A tryptophan on a helix is the most distinctive residue of this site on the target, a GCN5-related N-acetyltransferase from Terriglobia. Beside it runs a loop carrying an aspartate and several phenylalanines, and a proline-rich loop lies nearby.

Target sequence: MPVVAVSHPAQIEQVRILFQEYWDSFDFTPCFQNFSAELAALPGDYAPPRGALALALVDGQPAGCAALRPIDSLRCEAKRLYVRPEFRAHGLGKALLHWVIAEARARGYRELVGDTMPQMSRALEMYDRMGFERIQPYTANPTPGAIYLRLPLTP

Starting minibinder, 94 residues: SNKKIGGLTLEEVELLMKQNAQGMQWIAENGSMEEQVKKKLLKSMSKAIKGFKDEDKDGFKLLKKLREKVENLEVTEEDVQEMKRLAERIKKEQ

Here is the predicted structure of the unmutated complex.
Amino acid sequence: MPVVAVSHPAQIEQVRILFQEYWDSFDFTPCFQNFSAELAALPGDYAPPRGALALALVDGQPAGCAALRPIDSLRCEAKRLYVRPEFRAHGLGKALLHWVIAEARARGYRELVGDTMPQMSRALEMYDRMGFERIQPYTANPTPGAIYLRLPLTP
Amino acid sequence: SNKKIGGLTLEEVELLMKQNAQGMQWIAENGSMEEQVKKKLLKSMSKAIKGFKDEDKDGFKLLKKLREKVENLEVTEEDVQEMKRLAERIKKEQ
Repeated sequence: MPVVAVSHPAQIEQVRILFQEYWDSFDFTPCFQNFSAELAALPGDYAPPRGALALALVDGQPAGCAALRPIDSLRCEAKRLYVRPEFRAHGLGKALLHWVIAEARARGYRELVGDTMPQMSRALEMYDRMGFERIQPYTANPTPGAIYLRLPLTP
Repeated sequence: SNKKIGGLTLEEVELLMKQNAQGMQWIAENGSMEEQVKKKLLKSMSKAIKGFKDEDKDGFKLLKKLREKVENLEVTEEDVQEMKRLAERIKKEQ
């Protein structure tokens, strides 16, 4: 209910703001080297039919976001899972991840992958509880210290 | 070892330096970096520099030199290798 698919230009602008906040919340990481280009191109790789963008709303106010993009015909990647600090008591992180999983299944992907940093302990606990497995990096130039994750989407 | 540098464990410092080296590699290869990315890289390098000040004078001087090169976008492949060698030295101290 509080999570909606992003399709309207105004919603894309709300997501752009949230993606910037997401970026601002991290220390340096090499995986963000092309971030300005990603923001400018939104919806970019997150565009339907293969991708998806989510906006979480609390009383009509933008509270968080998440995104899904293809890696290949069978795998997709969860990206930019972010909840504004003032809304973190609302269970939105879990709601956003459930939304991304459902959209990945609806698009026929067999696996959902992602990455996170070890200091994101709440996110790691959430991923573990939802059945994500720790895997070897799936990128050519892995970020040192990052944890790579996989969720099978087929029974 | 349980040694700390600037409030960070040796493992944390090593990780920070490896990540910084990847950012430096980008500059060496491309001759440029987006300003907001560069600001984050410089902040990360400053964190490591603070930790070396009283613990490792040679590492402190090297990191300050490398940070100046990042700020000026004057990073060479040799600079990247110097950062990697320092990270490897910290790894061996663990």

The binder meets the site with its first two helices and the loop between them. All structures here are computed, and every verdict on binding comes from a prediction rather than a measurement.

The first mutant is Lys18→Val + Gln22→Trp, in helix 1. Both original residues touch target Pro144, and Gln22 also meets target Pro30 and hydrogen-bonds to the Pro142 backbone. By the model's reckoning, this mutant binds about as well as the start, which remains the current lead. The new side chains keep the Pro30 and Pro144 contacts, but the hydrogen bond goes, as does some packing by binder Leu15 and Gln19. Their separate effects cannot be told apart.

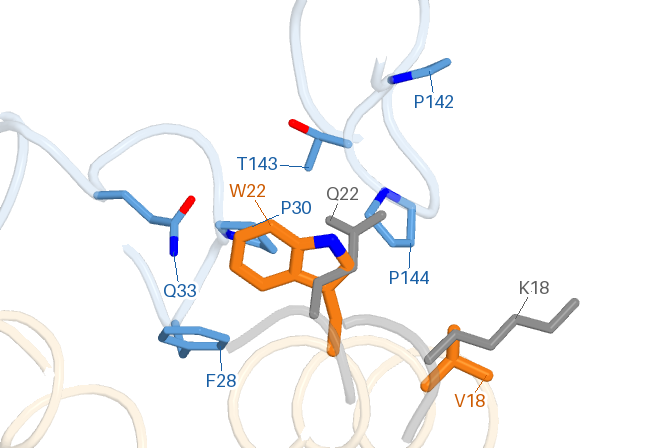
Lys18→Val + Gln22→Trp near target Pro30, Pro142 and Pro144, with old side chains gray, new ones orange and target residues blue. Each close-up shows one of several predicted models, with close polar atoms joined by dashes; the text counts only contacts that most of the models share.

Glu34→Arg changes the binder's connecting loop, where the glutamate rests against target Ser36 and hydrogen-bonds to it. The mutation is expected to lower affinity sharply. No reliable bound arrangement emerges, but a long cation is probably a poor substitute for a hydrogen-bond acceptor.

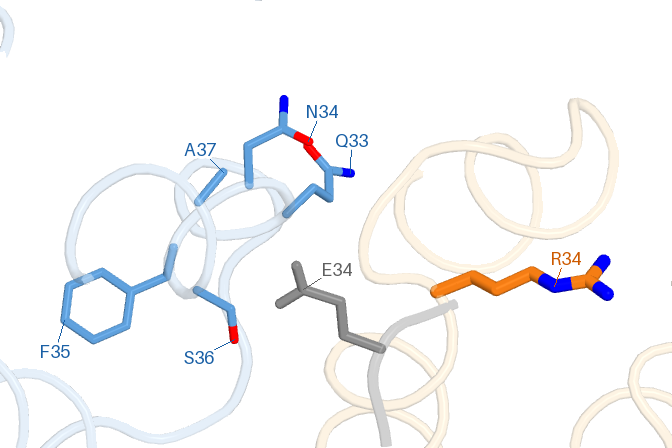
Glu34→Arg, laid onto the earlier design's pose, beside target Asn34, Phe35 and Ser36.

Asn20→Tyr replaces a helix 1 residue that only grazes target Phe28. With the tyrosine present, the binder's hold is predicted to tighten, and this becomes the current lead. Tyr20 lies against Phe28, and binder Glu34 gains contact with target Asn34. The aromatic packing plausibly outweighs the loss of binder Leu15's contact with target Pro144 and binder Lys47's salt bridge to target Asp27.

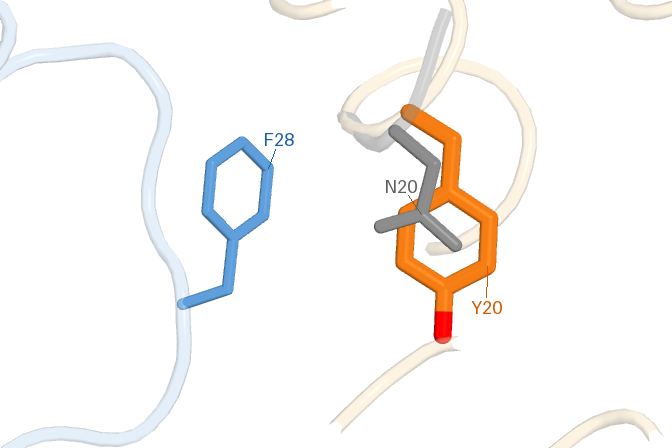
Asn20→Tyr next to target Phe28.

Glu34→Ile swaps out a loop residue that now touches target Asn34 and bonds to both the side chain and backbone of Ser36. Applied to the current lead, it strongly disfavors binding in the model. The complex cannot be placed with confidence, perhaps because a hydrocarbon side chain cannot supply those bonds.

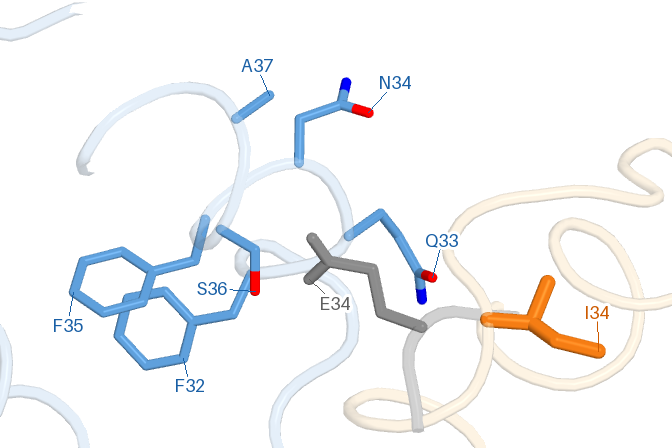
Glu34→Ile, superimposed on the earlier design's pose, with target Phe32 through Ala37.

Gln22→His alters the helix 1 residue that touches target Pro30 and bonds to the Pro142 backbone. In this mutant, predicted recognition of the target is much poorer. His22 contacts target Pro30 and Pro144 without the hydrogen bond, and binder Lys18 leaves Pro144. The missing bond may contribute, but the Trp22 double mutant lacks it too at no net cost, so the contacts do not fully explain the drop.

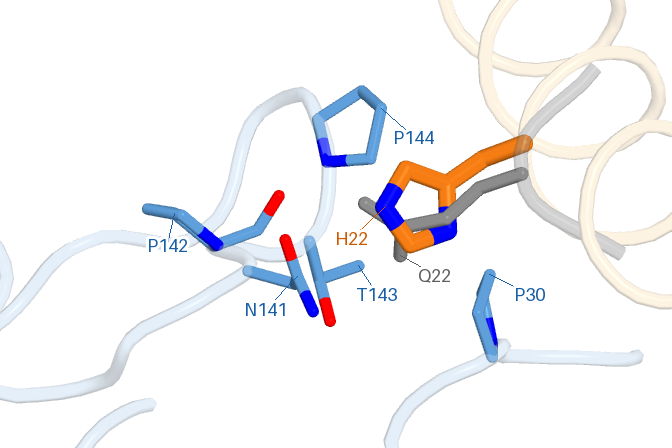
Gln22→His among target Pro30, Pro142 and Pro144.

Gln19→Glu + Val37→Leu involves both helices. Gln19 sits against target Pro30 and Pro144 and bonds to the latter's backbone, while Val37 touches target Gln33. The predicted outcome is a large loss of affinity, with no dependable structure to inspect. Glutamate cannot donate a hydrogen bond to a backbone carbonyl, and leucine may crowd its neighbors, but neither mutation can be blamed alone.

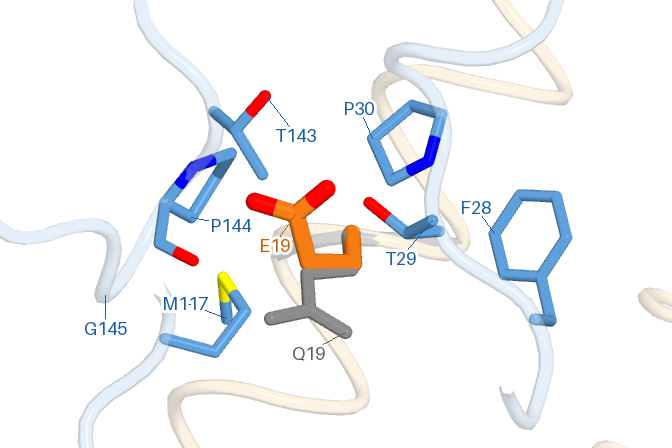
Gln19→Glu, laid onto the earlier design's pose, near target Pro30, Pro144 and Gly145.

Lys18→Met removes the charge from a helix 1 side chain that leans on target Pro144. As the model has it, this mutant is as good a binder as the current lead, which stays in place. Met18 makes the same contact, suggesting that the charge is dispensable.

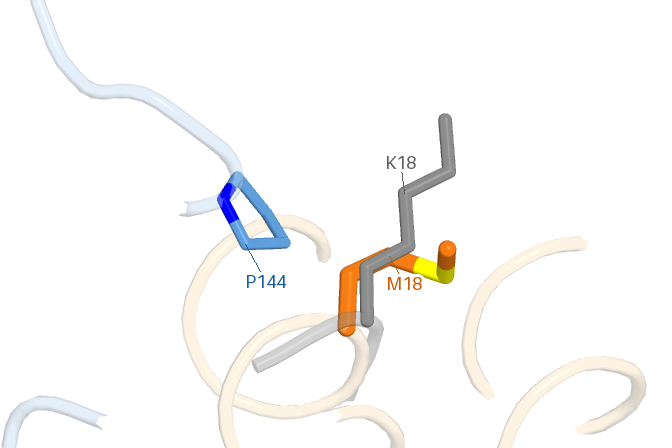
Lys18→Met beside target Pro144.

Gln36→Trp enlarges a helix 2 residue that hydrogen-bonds to target Gln20 and Ser36 and rests on Trp23. It is expected to lower affinity. Trp36 keeps the Trp23 and Ser36 contacts and reaches target Phe32 and Phe35, but loses the Gln20 bond. Binder Val37 and Lys40 pick up contacts, yet Glu34 and Lys40 give up bonds to the backbones of target Ser36 and Trp23, respectively. Extra packing apparently fails to repay the disturbed polar network.

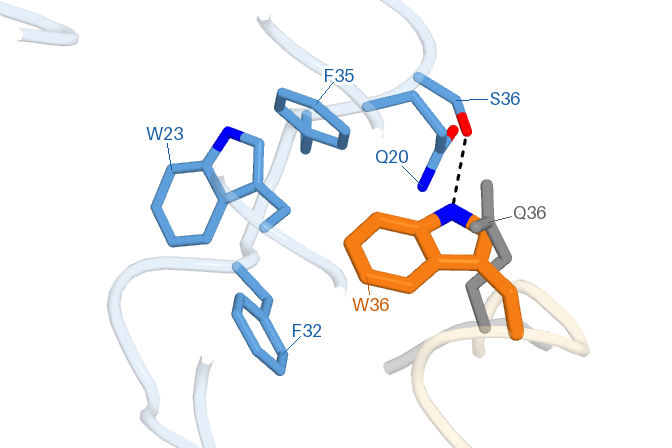
Gln36→Trp with target Gln20, Trp23, Phe32, Phe35 and Ser36.

Lys18→Leu again replaces the lysine that touches target Pro144. Provided leucine is present, the modelled hold on the target tightens, and the mutation joins Tyr20 in the current lead. Leu18 touches the same proline, so the contacts alone give no explanation. Since methionine brings no gain, leucine's shape may matter more than simple hydrophobicity.

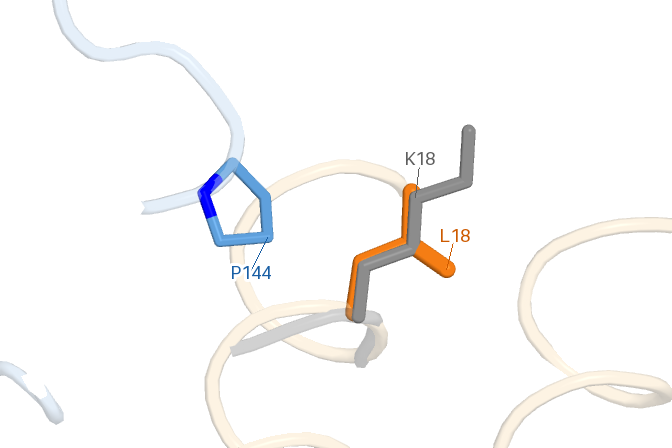
Lys18→Leu beside target Pro144.

Glu34→Thr shortens the loop residue that, in this lead, bonds to the target's Ser36 side chain and the backbones of Phe35 and Ser36. The change is computed to disfavor binding. Thr34 only brushes target Gln33 and Ser36, and binder Gln36 loses its bond to that serine. Together with arginine and isoleucine, this suggests the position needs both glutamate's reach and its carboxylate.

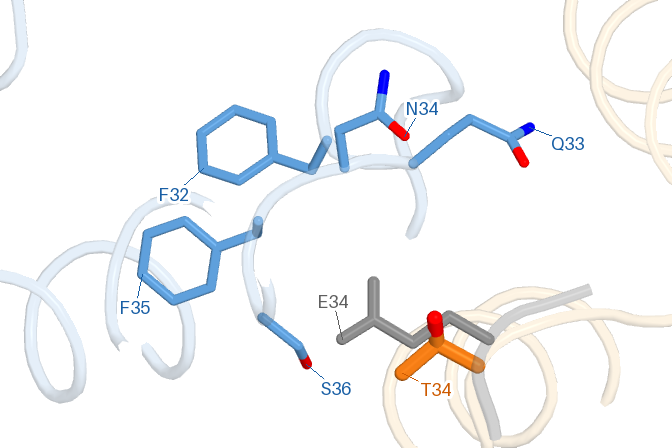
Glu34→Thr alongside target Gln33, Phe35 and Ser36.

Ser44→Arg lengthens a helix 2 residue that scarcely reaches target Phe28. Predicted recognition of the target is about the same, and the mutation is not carried forward. Arg44 lies against target Asp27 without forming a salt bridge, which may be why the opposite charge earns nothing.

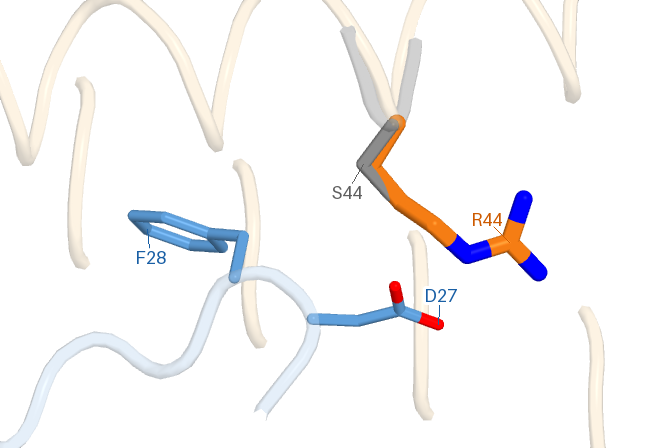
Ser44→Arg near target Asp27 and Phe28.

Lys40→Leu replaces a helix 2 lysine that lies across target Trp23 and Phe28 and bonds to the backbones of Trp23 and Phe26. The prediction is a steep loss of affinity. Leu40 retains only the Trp23 packing, binder Tyr20 parts from target Phe28, and binder Glu34 loses its bonds to the target backbone. Lysine probably does double duty, with its carbon chain against the rings and its amine anchored to backbone carbonyls.

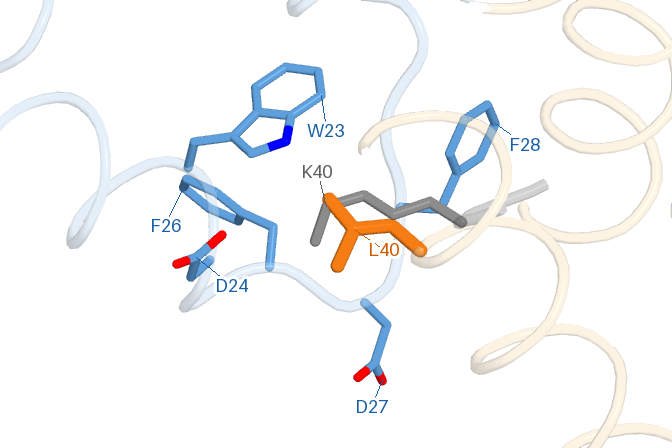
Lys40→Leu among target Trp23, Phe26 and Phe28.

Leu15→Ile + Leu16→Arg changes neighbors in helix 1. Leu15 touches target Pro144 and Gly145, while Leu16 has no consistent partner on the target. By the model's reckoning, this mutant is the stronger binder, and both mutations enter the current lead. Ile15 keeps only the Gly145 contact, and Arg16 forms a salt bridge with target Asp27. Binder Lys40 and Ser44 also engage that aspartate, and binder Glu34 adds a bond to the backbone of target Ala37. The network around Asp27 is a plausible cause, though neither mutation is tested alone.

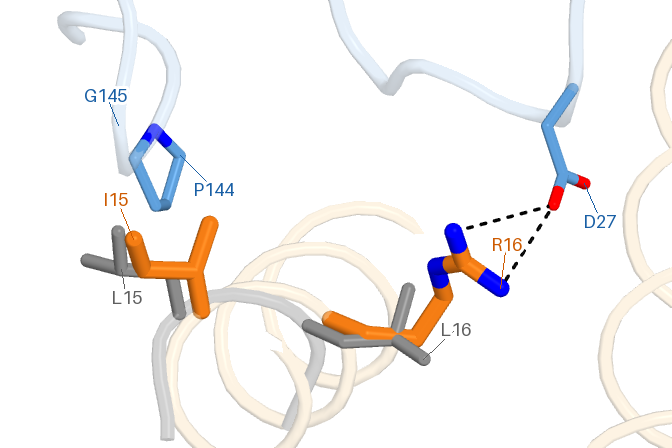
Leu15→Ile + Leu16→Arg with target Asp27, Pro144 and Gly145.

Ser44→Glu replaces the serine now hydrogen-bonded to target Asp27. It is expected to reduce affinity. Glu44 touches target Asp27 and Phe28, bringing negative charges close together. Binder Lys40 loses contact with the aspartate, and binder Lys47 loses the salt bridge it has regained there. Repulsion likely outweighs the packing gained elsewhere.

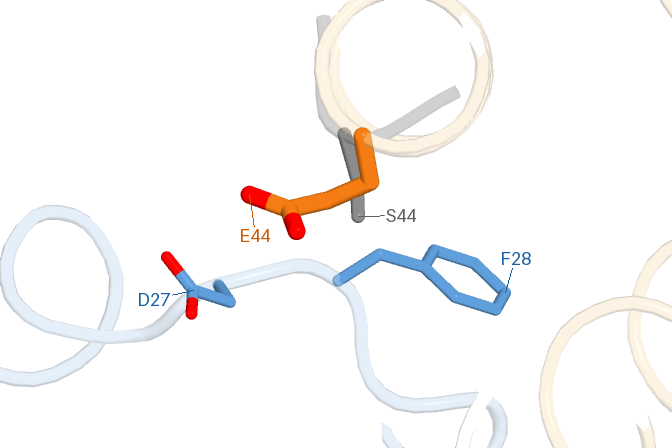
Ser44→Glu near target Asp27 and Phe28.

Ile15→Arg + Gln36→Asn alters one position in each helix. Ile15 touches target Gly145, and Gln36 bonds to target Gln20, Trp23 and Ser36. With both mutations present, the binder's hold is predicted to loosen greatly. Arg15 still meets Gly145, but Asn36 keeps only the Ser36 bond. Binder Lys47's bridge to target Asp27 and binder Glu34's bond to target Ala37 also disappear. The shorter amide may fall short of its partners, although Arg15 could share the blame.

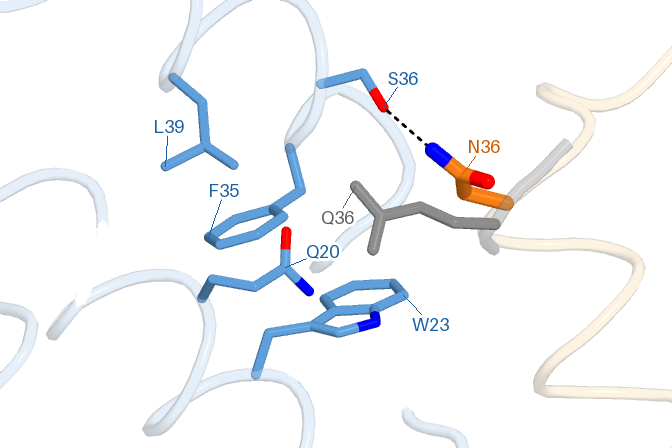
Gln36→Asn with target Gln20, Trp23 and Ser36.

The best design of the series carries Leu15→Ile + Leu16→Arg + Lys18→Leu + Asn20→Tyr. It is predicted to bind far better than the start, with a confidently modelled interface.

Final sequence: SNKKIGGLTLEEVEIRMLQYAQGMQWIAENGSMEEQVKKKLLKSMSKAIKGFKDEDKDGFKLLKKLREKVENLEVTEEDVQEMKRLAERIKKEQ

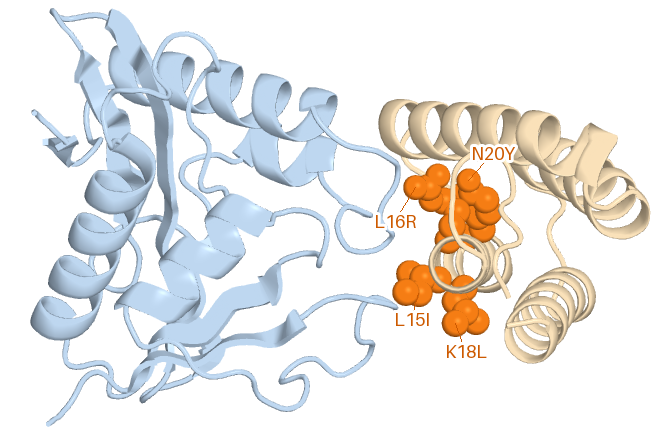
The whole final complex, with the target pale blue, the binder pale orange and side chains that differ from the start as orange spheres.

For this target, the predictions favor long polar side chains at the heart of the binder's interface. Glu34 bonds to the target backbone from Phe35 to Ala37, Gln36 reaches target Gln20, Trp23 and Ser36, and Lys40 crosses target Trp23 and Phe28 while bonding to nearby backbone. They also favor keeping binder Gln19 and Gln22 against the target's proline-rich loop, though the evidence there is less clear-cut.

Around that core, they favor tyrosine at binder position 20 against target Phe28, leucine at 18 against target Pro144, and cationic or hydrogen-bonding partners for target Asp27, supplied here by binder Arg16, Ser44 and Lys47. They count against placing an acid beside Asp27, replacing the loop glutamate, or trading the hydrogen bonds at binder positions 36 and 40 for hydrophobic contact.